# Designing a nanobody against a DUF86 protein

The target is the DUF86 domain-containing protein from Ferrimicrobium acidiphilum.

Target sequence: MTQHSDLLYLTYIDEAAKGIEDTVIKQGRSSLNDALIRDATMYRLQTLAESSQRLSAAFREEHADIPWRQLAGFRNQLAHGYLDVDLDIVWSIIEHDLPVLVERVRTELTLQKEHTVTEGDGPTLKQ

Starting nanobody, numbered sequentially like the target: QVQLQESGGGLVAAGGSLRLSCAASGNTSSIAIMGWYRQAPGKERELVASITLLGFTAYADSVKGRFTISRDNAKNTVYLAMASLKPEDTAVYYCAAVLAGSSGTLGGFLEDADYWGQGTQVTVSS

A model of the two together, with the target as the first chain:
């Protein structure tokens, strides 16, 4: 079990998700019609999907309810530069699938921080 | 335009199993979420299970561990495998779908799905 590498890839997923939240989710579906936003979003989705595939087997077994095989398929589609990518499908993934994955990732990041601060490293509750 | 057709309902003894299917036809390329609701006599319609495009699932607490939702995107079909059935599972089961880019959602008592099937009766006896 490689706890340090899982923390790294969980952090990459969280950072990619924040980028998507700050642009596409905030501006709405039509923002994907802008080539710069679309390309950045596709890059962030690729980073997120790739990072999810680098999480340890132990992490994936602990979170078996996450559809890891479908995430691997999505990663492969992104890597191939998929022809006729339906922007409504990309939006659906951002709107409905991504939040579930991201919430799980953020929960795990919080737990990992709590474990590394067990002996009085001070609170991380500042807003 | 999407049409949803359920199948697999029927009469089954308590402890038994059934598998429901819901095939989507029409303009199905934009289906984002599929799921199952049920409505028992005298009760409100409730979400049983839902599944997103990439396969994230949600279940009502009353069915967790007994029911499994799955999805075949190539066939635009969703399945509900029901095991360890109880008389309280007796209801009309409705397939529901939410389109990508739609404001509709699948929730507990929320009836925001874009499309609904006609329903299939599941009756669990003795």
């Amino acid at each position: 079990m490689t706890q340090h590498s899982d923390l790294l890839y969980l952090t990459y997923i969280d950072e990619a998700a924040k980028g998507i939240e700050d642009t596409v989710i905030k501006q709405g579906r039509s923002s994907l019609n802008d080539a710069l936003i679309r390309d950045a979003t596709m890059y962030r989705l690729q980073t997120l999907a790739e990072s999810s595939q680098r999480l340890s087997a132990a992490f994936r077994e602990e979170h078996a309810d996450i559809p890891w095989r479908q995430l691997a398929g999505f990663r492969n589609q992104l890597a191939h530069g998929y022809l006729d990518v339906d922007l409504d499908i990309v939006w659906s993934i951002i709107e409905h699938d991504l939040p579930v994955l991201v919430e799980r990732v953020r929960t795990e990041l919080t737990l990992q921080k709590e474990h590394t601060v067990t002996e009085g490293d001070g609170p991380t509750l500042k807003q | 335009q999407v049409q949803l057709q359920e199948s697999g309902g029927g009469l089954v003894a308590a402890g038994g199993s059934l598998r429901l299917s819901c095939a989507a036809s029409g303009n199905t390329s934009s289906i984002a979420i599929m799921g199952w609701y049920r409505q028992a006599p005298g009760k409100e319609r409730e979400l049983v299970a839902s599944i997103t495009l990439l396969g994230f699932t949600a279940y009502a607490d009353s069915v967790k561990g007994r029911f499994t939702i799955s999805r075949d995107n190539a066939k635009n079909t969703v399945y509900l495998a029901m095991a360890s059935l109880k008389p309280e599972d007796t209801a009309v089961y409705y397939c529901a779908a939410v389109l990508a880019g739609s404001s509709g959602t699948l929730g507990g008592f929320l009836e925001d799905a874009d499309y609904w099937g006609q329903g299939t009766q599941v009756t669990v006896s003795s």

Every structure and binding effect described here is inferred by computation, not observed in an experiment.

## CDR2 and the surface around target D97

The first candidate makes T52→D, L53→P and G104→K in the nanobody, a set expected to hurt binding badly. In the starting design, our initial reference, T52 hydrogen-bonds to target D97, L53 rests on target I89 and I93, and G104 in CDR3 grazes target H96. The candidate finds no reliable docking position. Plausibly, aspartate repels the carboxylate that threonine paired with, while proline constrains the loop.

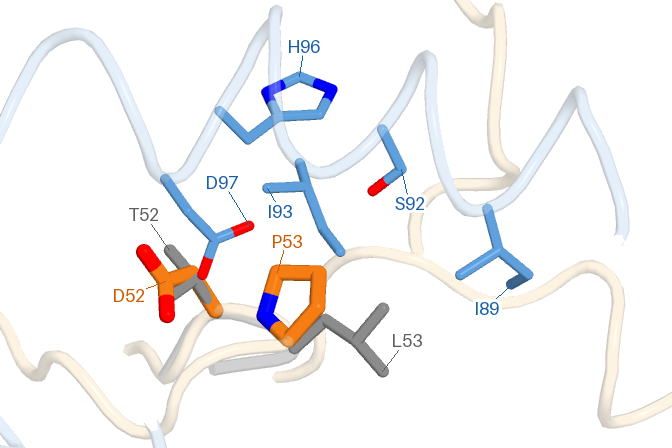
L53→P and T52→D laid onto the reference pose near target I89, I93 and D97, with old side chains gray, new ones orange and target residues blue. The close-ups each come from a single predicted structure, whose polar contacts are dashed; some don't hold up in repeat predictions, and the text doesn't count them.

Next come S30→Y and L54→V, and they too are expected to hurt greatly. S30, in CDR1, only brushes target D88 and I89. L54 is more involved: it packs against target F74, I93 and D97, and its backbone hydrogen-bonds to D97. No convincing complex emerges. Valine may fit that site less well, though the bulky new tyrosine could also be responsible.

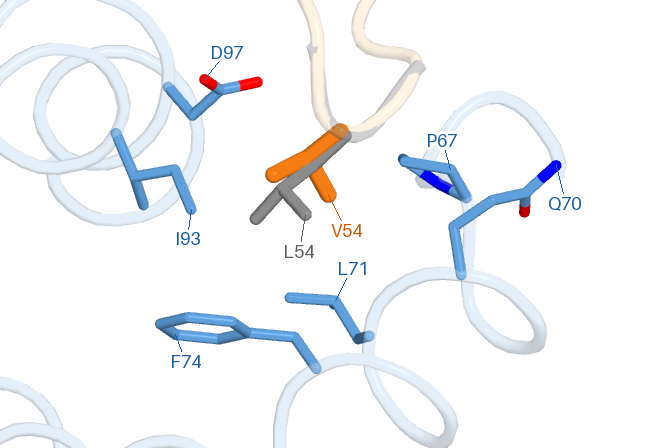
L54→V with target F74, I93 and D97.

With S29→R, L54→Y and G104→D, the expectation is again severe harm. S29 and G104 had only light contact, with target I89 and H96 respectively, and both now carry charges. Position 54 gains a ring where leucine met the target's helices. The placement is too uncertain to show which change matters.

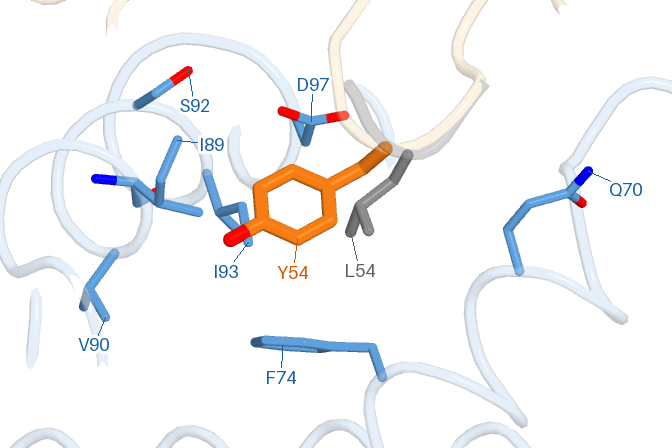
L54→Y laid onto the reference pose near target F74, I93 and D97.

Combining S29→R with L54→F and F56→L is expected to hurt a great deal. F56 spreads across target I66 and P67 in a loop, and D97, V100 and L101 in a helix. Although both CDR2 positions stay hydrophobic, there is no dependable pose, which hints that each spot needs a particular shape as well.

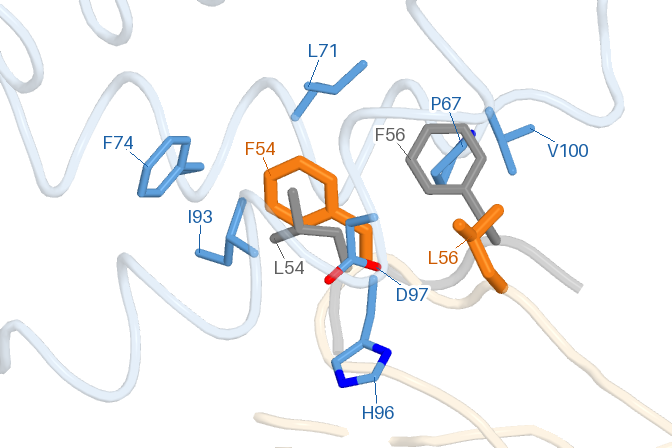
L54→F and F56→L with target P67, F74, I93, D97 and V100.

A large predicted loss follows L53→E, G55→Y and A100→W, and the nanobody no longer docks convincingly. Glutamate puts a negative charge by the target isoleucines that L53 covered. Large rings replace G55, which skimmed target P67 and D97, and A100, which sat against target D88. Crowding is one possible cause.

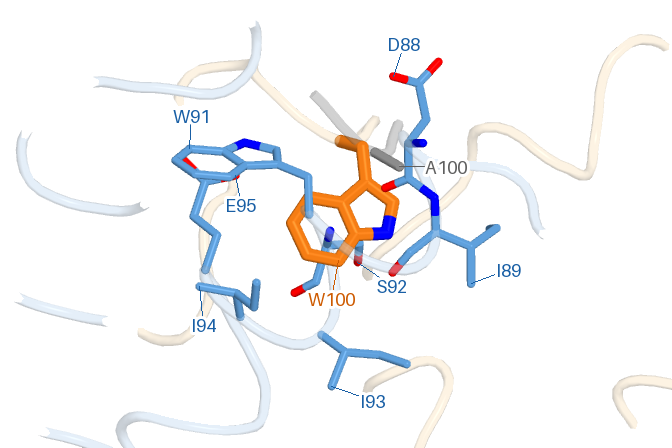
A100→W laid onto the reference pose near target D88, I89, W91 and S92.

## CDR1 and CDR3 along target D88 to H96

The pair A32→G and S102→T is expected to help, and this candidate becomes the reference. In CDR1, residue 32 keeps its faint contact with target S92 but leaves H96. In CDR3, residue 102 trades a light touch on target E95 for one on W91. The clearer gains are elsewhere: the binder's T52 now packs against H96 and D97, and its A100 against I89. These small changes may let the loops settle closer.

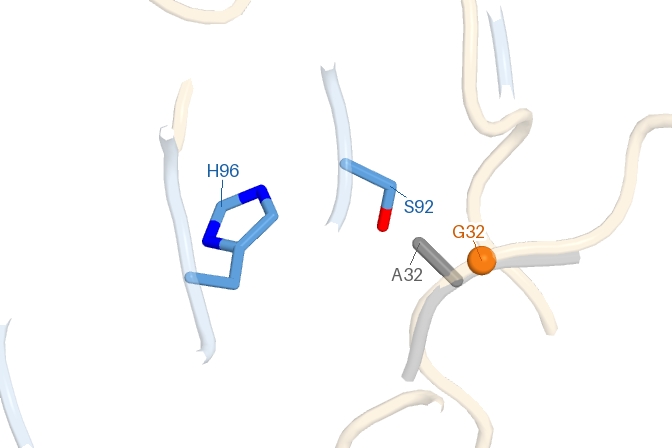
A32→G with target S92 and H96.

On that background, I33→N, G55→I and A100→H are expected to hurt heavily. I33 had lain against the ring of target H96, and polar asparagine offers less surface for such packing. The other substitutions add bulk near target P67 and at D88 and I89. With no trustworthy pose, these remain possible explanations only.

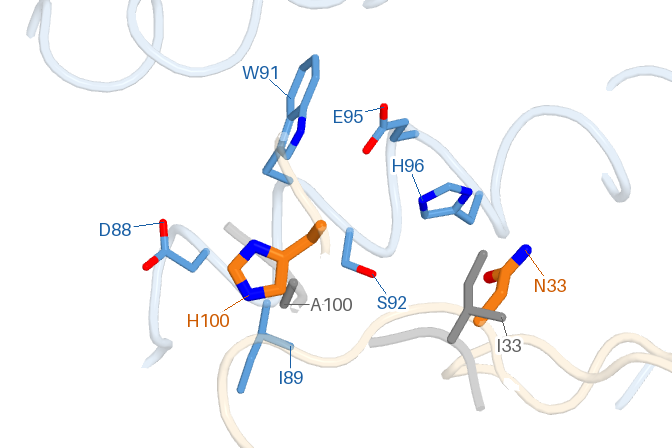
A100→H and I33→N with target D88, I89, S92 and H96.

Together, L53→R, S103→G and G104→A are expected to help, so they are carried into a new reference. R53 holds on to target I89, presumably through its hydrocarbon stem, but gives up I93. G103 gains a backbone hydrogen bond to target E95, where serine had no stable contact. Residue 104 loses its own bond to E95 and now just skims E95 and H96.

Elsewhere in the binder, G101 also bonds to E95 through its backbone, S29 bonds to target D86, and A100 moves from D88 and I89 to S92. Relocating the glycine may help CDR3 turn its backbone NH groups toward the glutamate, though no substitution here is tested alone.

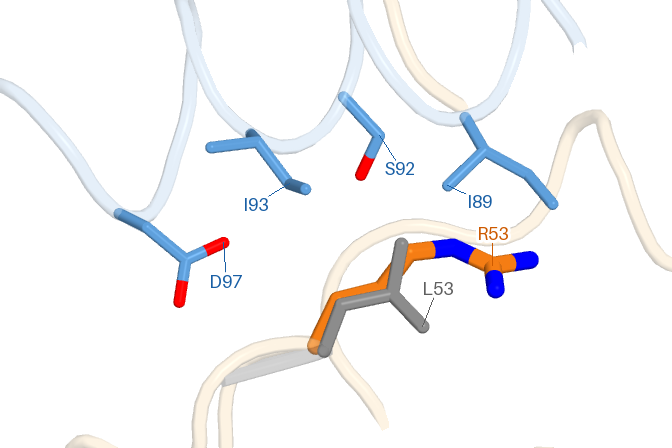
L53→R with target I89, S92, I93 and D97.

The CDR3 substitutions L99→A, A100→V and E111→G are expected to hurt sharply, leaving no credible docked arrangement. Beforehand, L99 grazed target H96, A100 packed against S92, and E111 had no lasting contact with the target. Those modest contacts do not explain so large a loss.

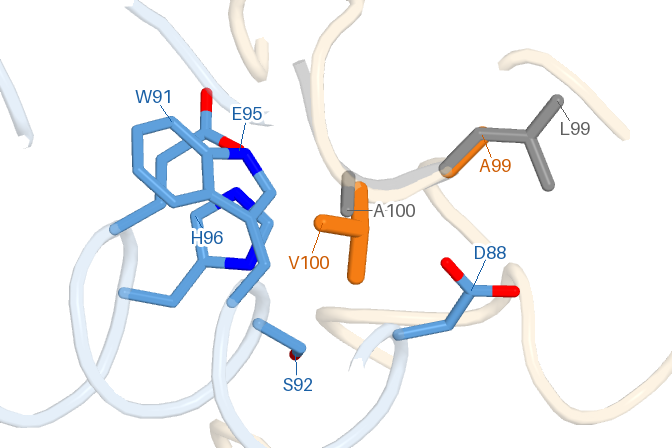
A100→V and L99→A laid onto the reference pose near target D88, S92 and H96.

S29→V, G55→D and L99→I are expected to hurt, though more moderately. D55 hydrogen-bonds to target Q70 and packs against it, R53 picks up I93, and I99 grazes H96 as leucine did. But V29 has no hydroxyl to offer target D86 and merely brushes I89. The binder's T52 also loses its packing on H96, and T102 loses a backbone bond to E95. The losses appear to outweigh the new contacts.

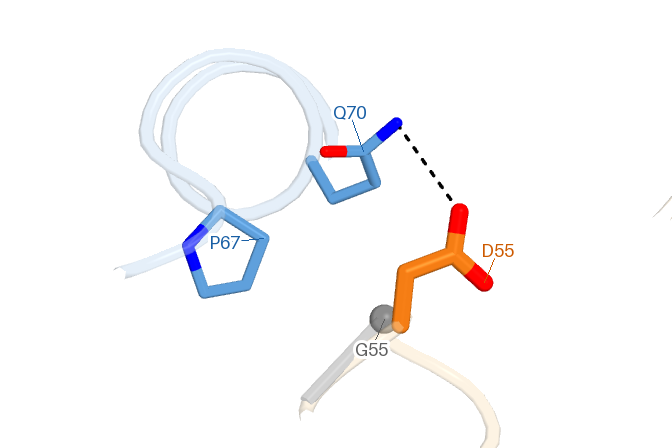
G55→D with target P67 and Q70.

Another candidate joins L99→A and A100→V with G108→N. This combination is expected to help, and it takes over as the reference. A99 still touches target H96 lightly, while the binder's V100 spans D88 as well as S92, a reach that fits valine's extra methyl groups. N108, like the glycine before it, makes no persistent contact.

The same substitutions at 99 and 100 fared badly alongside E111→G. The contrast suggests that residues outside the contact surface matter, perhaps by shaping CDR3. It cannot tell us whether the difference comes from adding N108, keeping E111 or both.

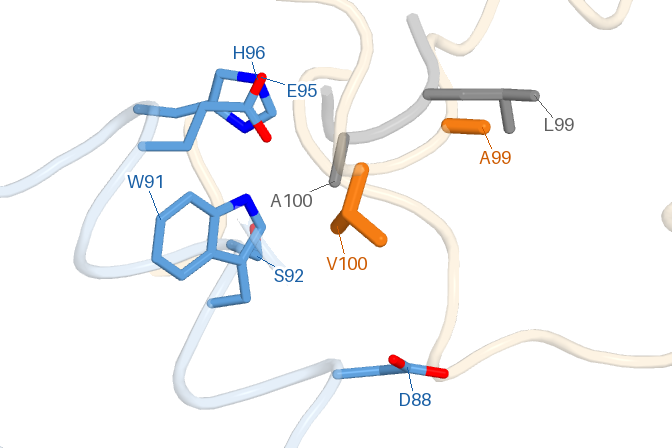
A100→V and L99→A with target D88, S92 and H96.

## CDR2 against target P67, Q70 and D97

Substituting S29→H, I31→W and L54→N is expected to hurt considerably, and the binding position becomes uncertain. In the reference, S29 bonds to target D86 and rests on I89, I31 skims S92, and L54 sits against Q70, I93 and D97. The larger CDR1 residues may not fit, and asparagine is probably a poorer partner for the nonpolar I93.

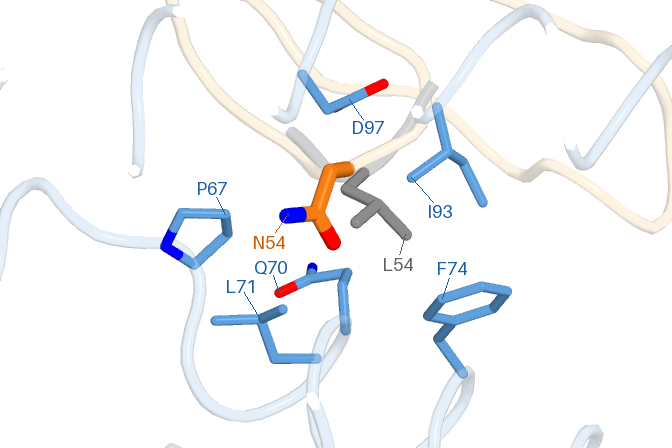
L54→N laid onto the reference pose near target Q70, I93 and D97.

For T52→V, L54→Y and L106→I, the expected harm is large. The nanobody docks, but in a shifted position. V52 retains its packing against target H96 and D97, yet lacks the hydroxyl that bonded to D97. Y54 keeps leucine's contacts and adds F74, while residue 106 still only grazes target V100. The missing hydrogen bond and the displacement may cost more than the ring contributes.

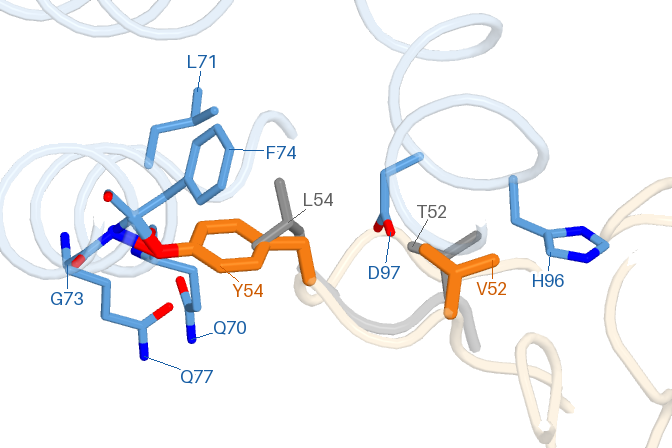
L54→Y and T52→V with target Q70, F74, H96 and D97.

F56→Y with G103→N is also expected to hurt substantially. Tyrosine covers the same target residues as phenylalanine, but the pose moves. N103 loses the backbone bond to target E95 and stays only in slight contact, and the binder's T102 loses its bond too. Glycine's flexibility may be what supports this arrangement, although the added hydroxyl at 56 cannot be ruled out as a cause.

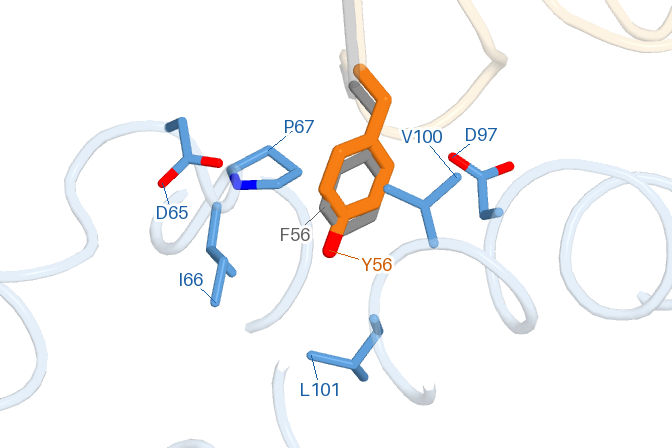
F56→Y with target I66, P67, D97, V100 and L101.

The binder substitutions L54→V, G55→S and V100→T are expected to hurt markedly. V54 preserves leucine's contacts, including the backbone bond to target D97, and adds L71. S55 packs against Q70, where glycine skimmed P67 and D97. T100 keeps S92 but exchanges D88 for W91. Little is visibly lost, so the contacts do not account for this result.

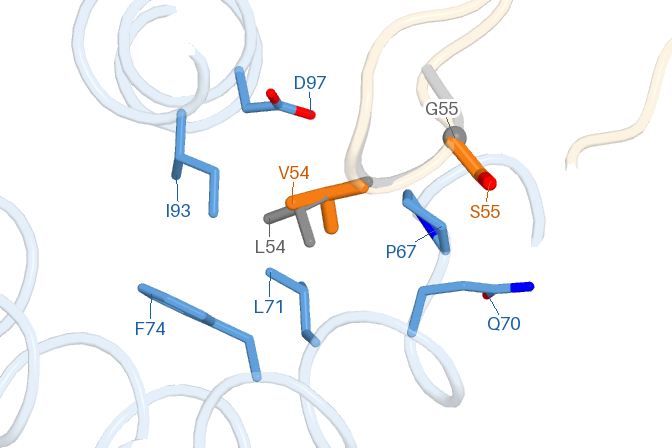
L54→V and G55→S with target Q70, L71, I93 and D97.

## What this target wants from a binder

The best design carries A32→G, L53→R, L99→A, A100→V, S102→T, S103→G, G104→A and G108→N. Its interface is modelled with confidence, and it is expected to bind far better than the starting nanobody.

Final sequence: QVQLQESGGGLVAAGGSLRLSCAASGNTSSIGIMGWYRQAPGKERELVASITRLGFTAYADSVKGRFTISRDNAKNTVYLAMASLKPEDTAVYYCAAVAVGTGATLGNFLEDADYWGQGTQVTVSS

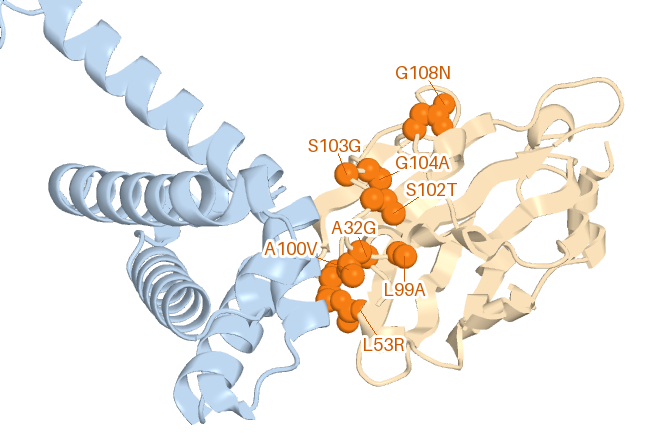
The whole final complex, with the target pale blue, the binder pale orange and side chains that differ from the start shown as orange spheres.

In CDR2, the predictions favor a small hydroxyl-bearing residue, T52, to bond with target D97. They favor leucine at 54 against target Q70, I93 and D97, glycine at 55, and phenylalanine at 56 over the patch formed by target I66, P67, V100 and L101. Every candidate that alters one of these positions does worse, though always with other substitutions present. Position 53 accepts leucine or arginine, both able to pack against target I89.

In CDR1, the favored residues are serine at 29, bonding to target D86, and nonpolar I33 against H96. In CDR3, they are a compact alanine or valine at 100 near target D88 and S92, followed by G101, T102 and G103, whose backbone bonds to target E95.

The predictions argue against combinations that put bulky rings at binder positions 54, 55 or 100, add acidic residues at 52, 53, 55 or 104, or give up the hydrogen bonds to target D86, E95 and D97 for extra packing. They also favor care with CDR3 positions 108 and 111, which seem to matter without steadily touching the target.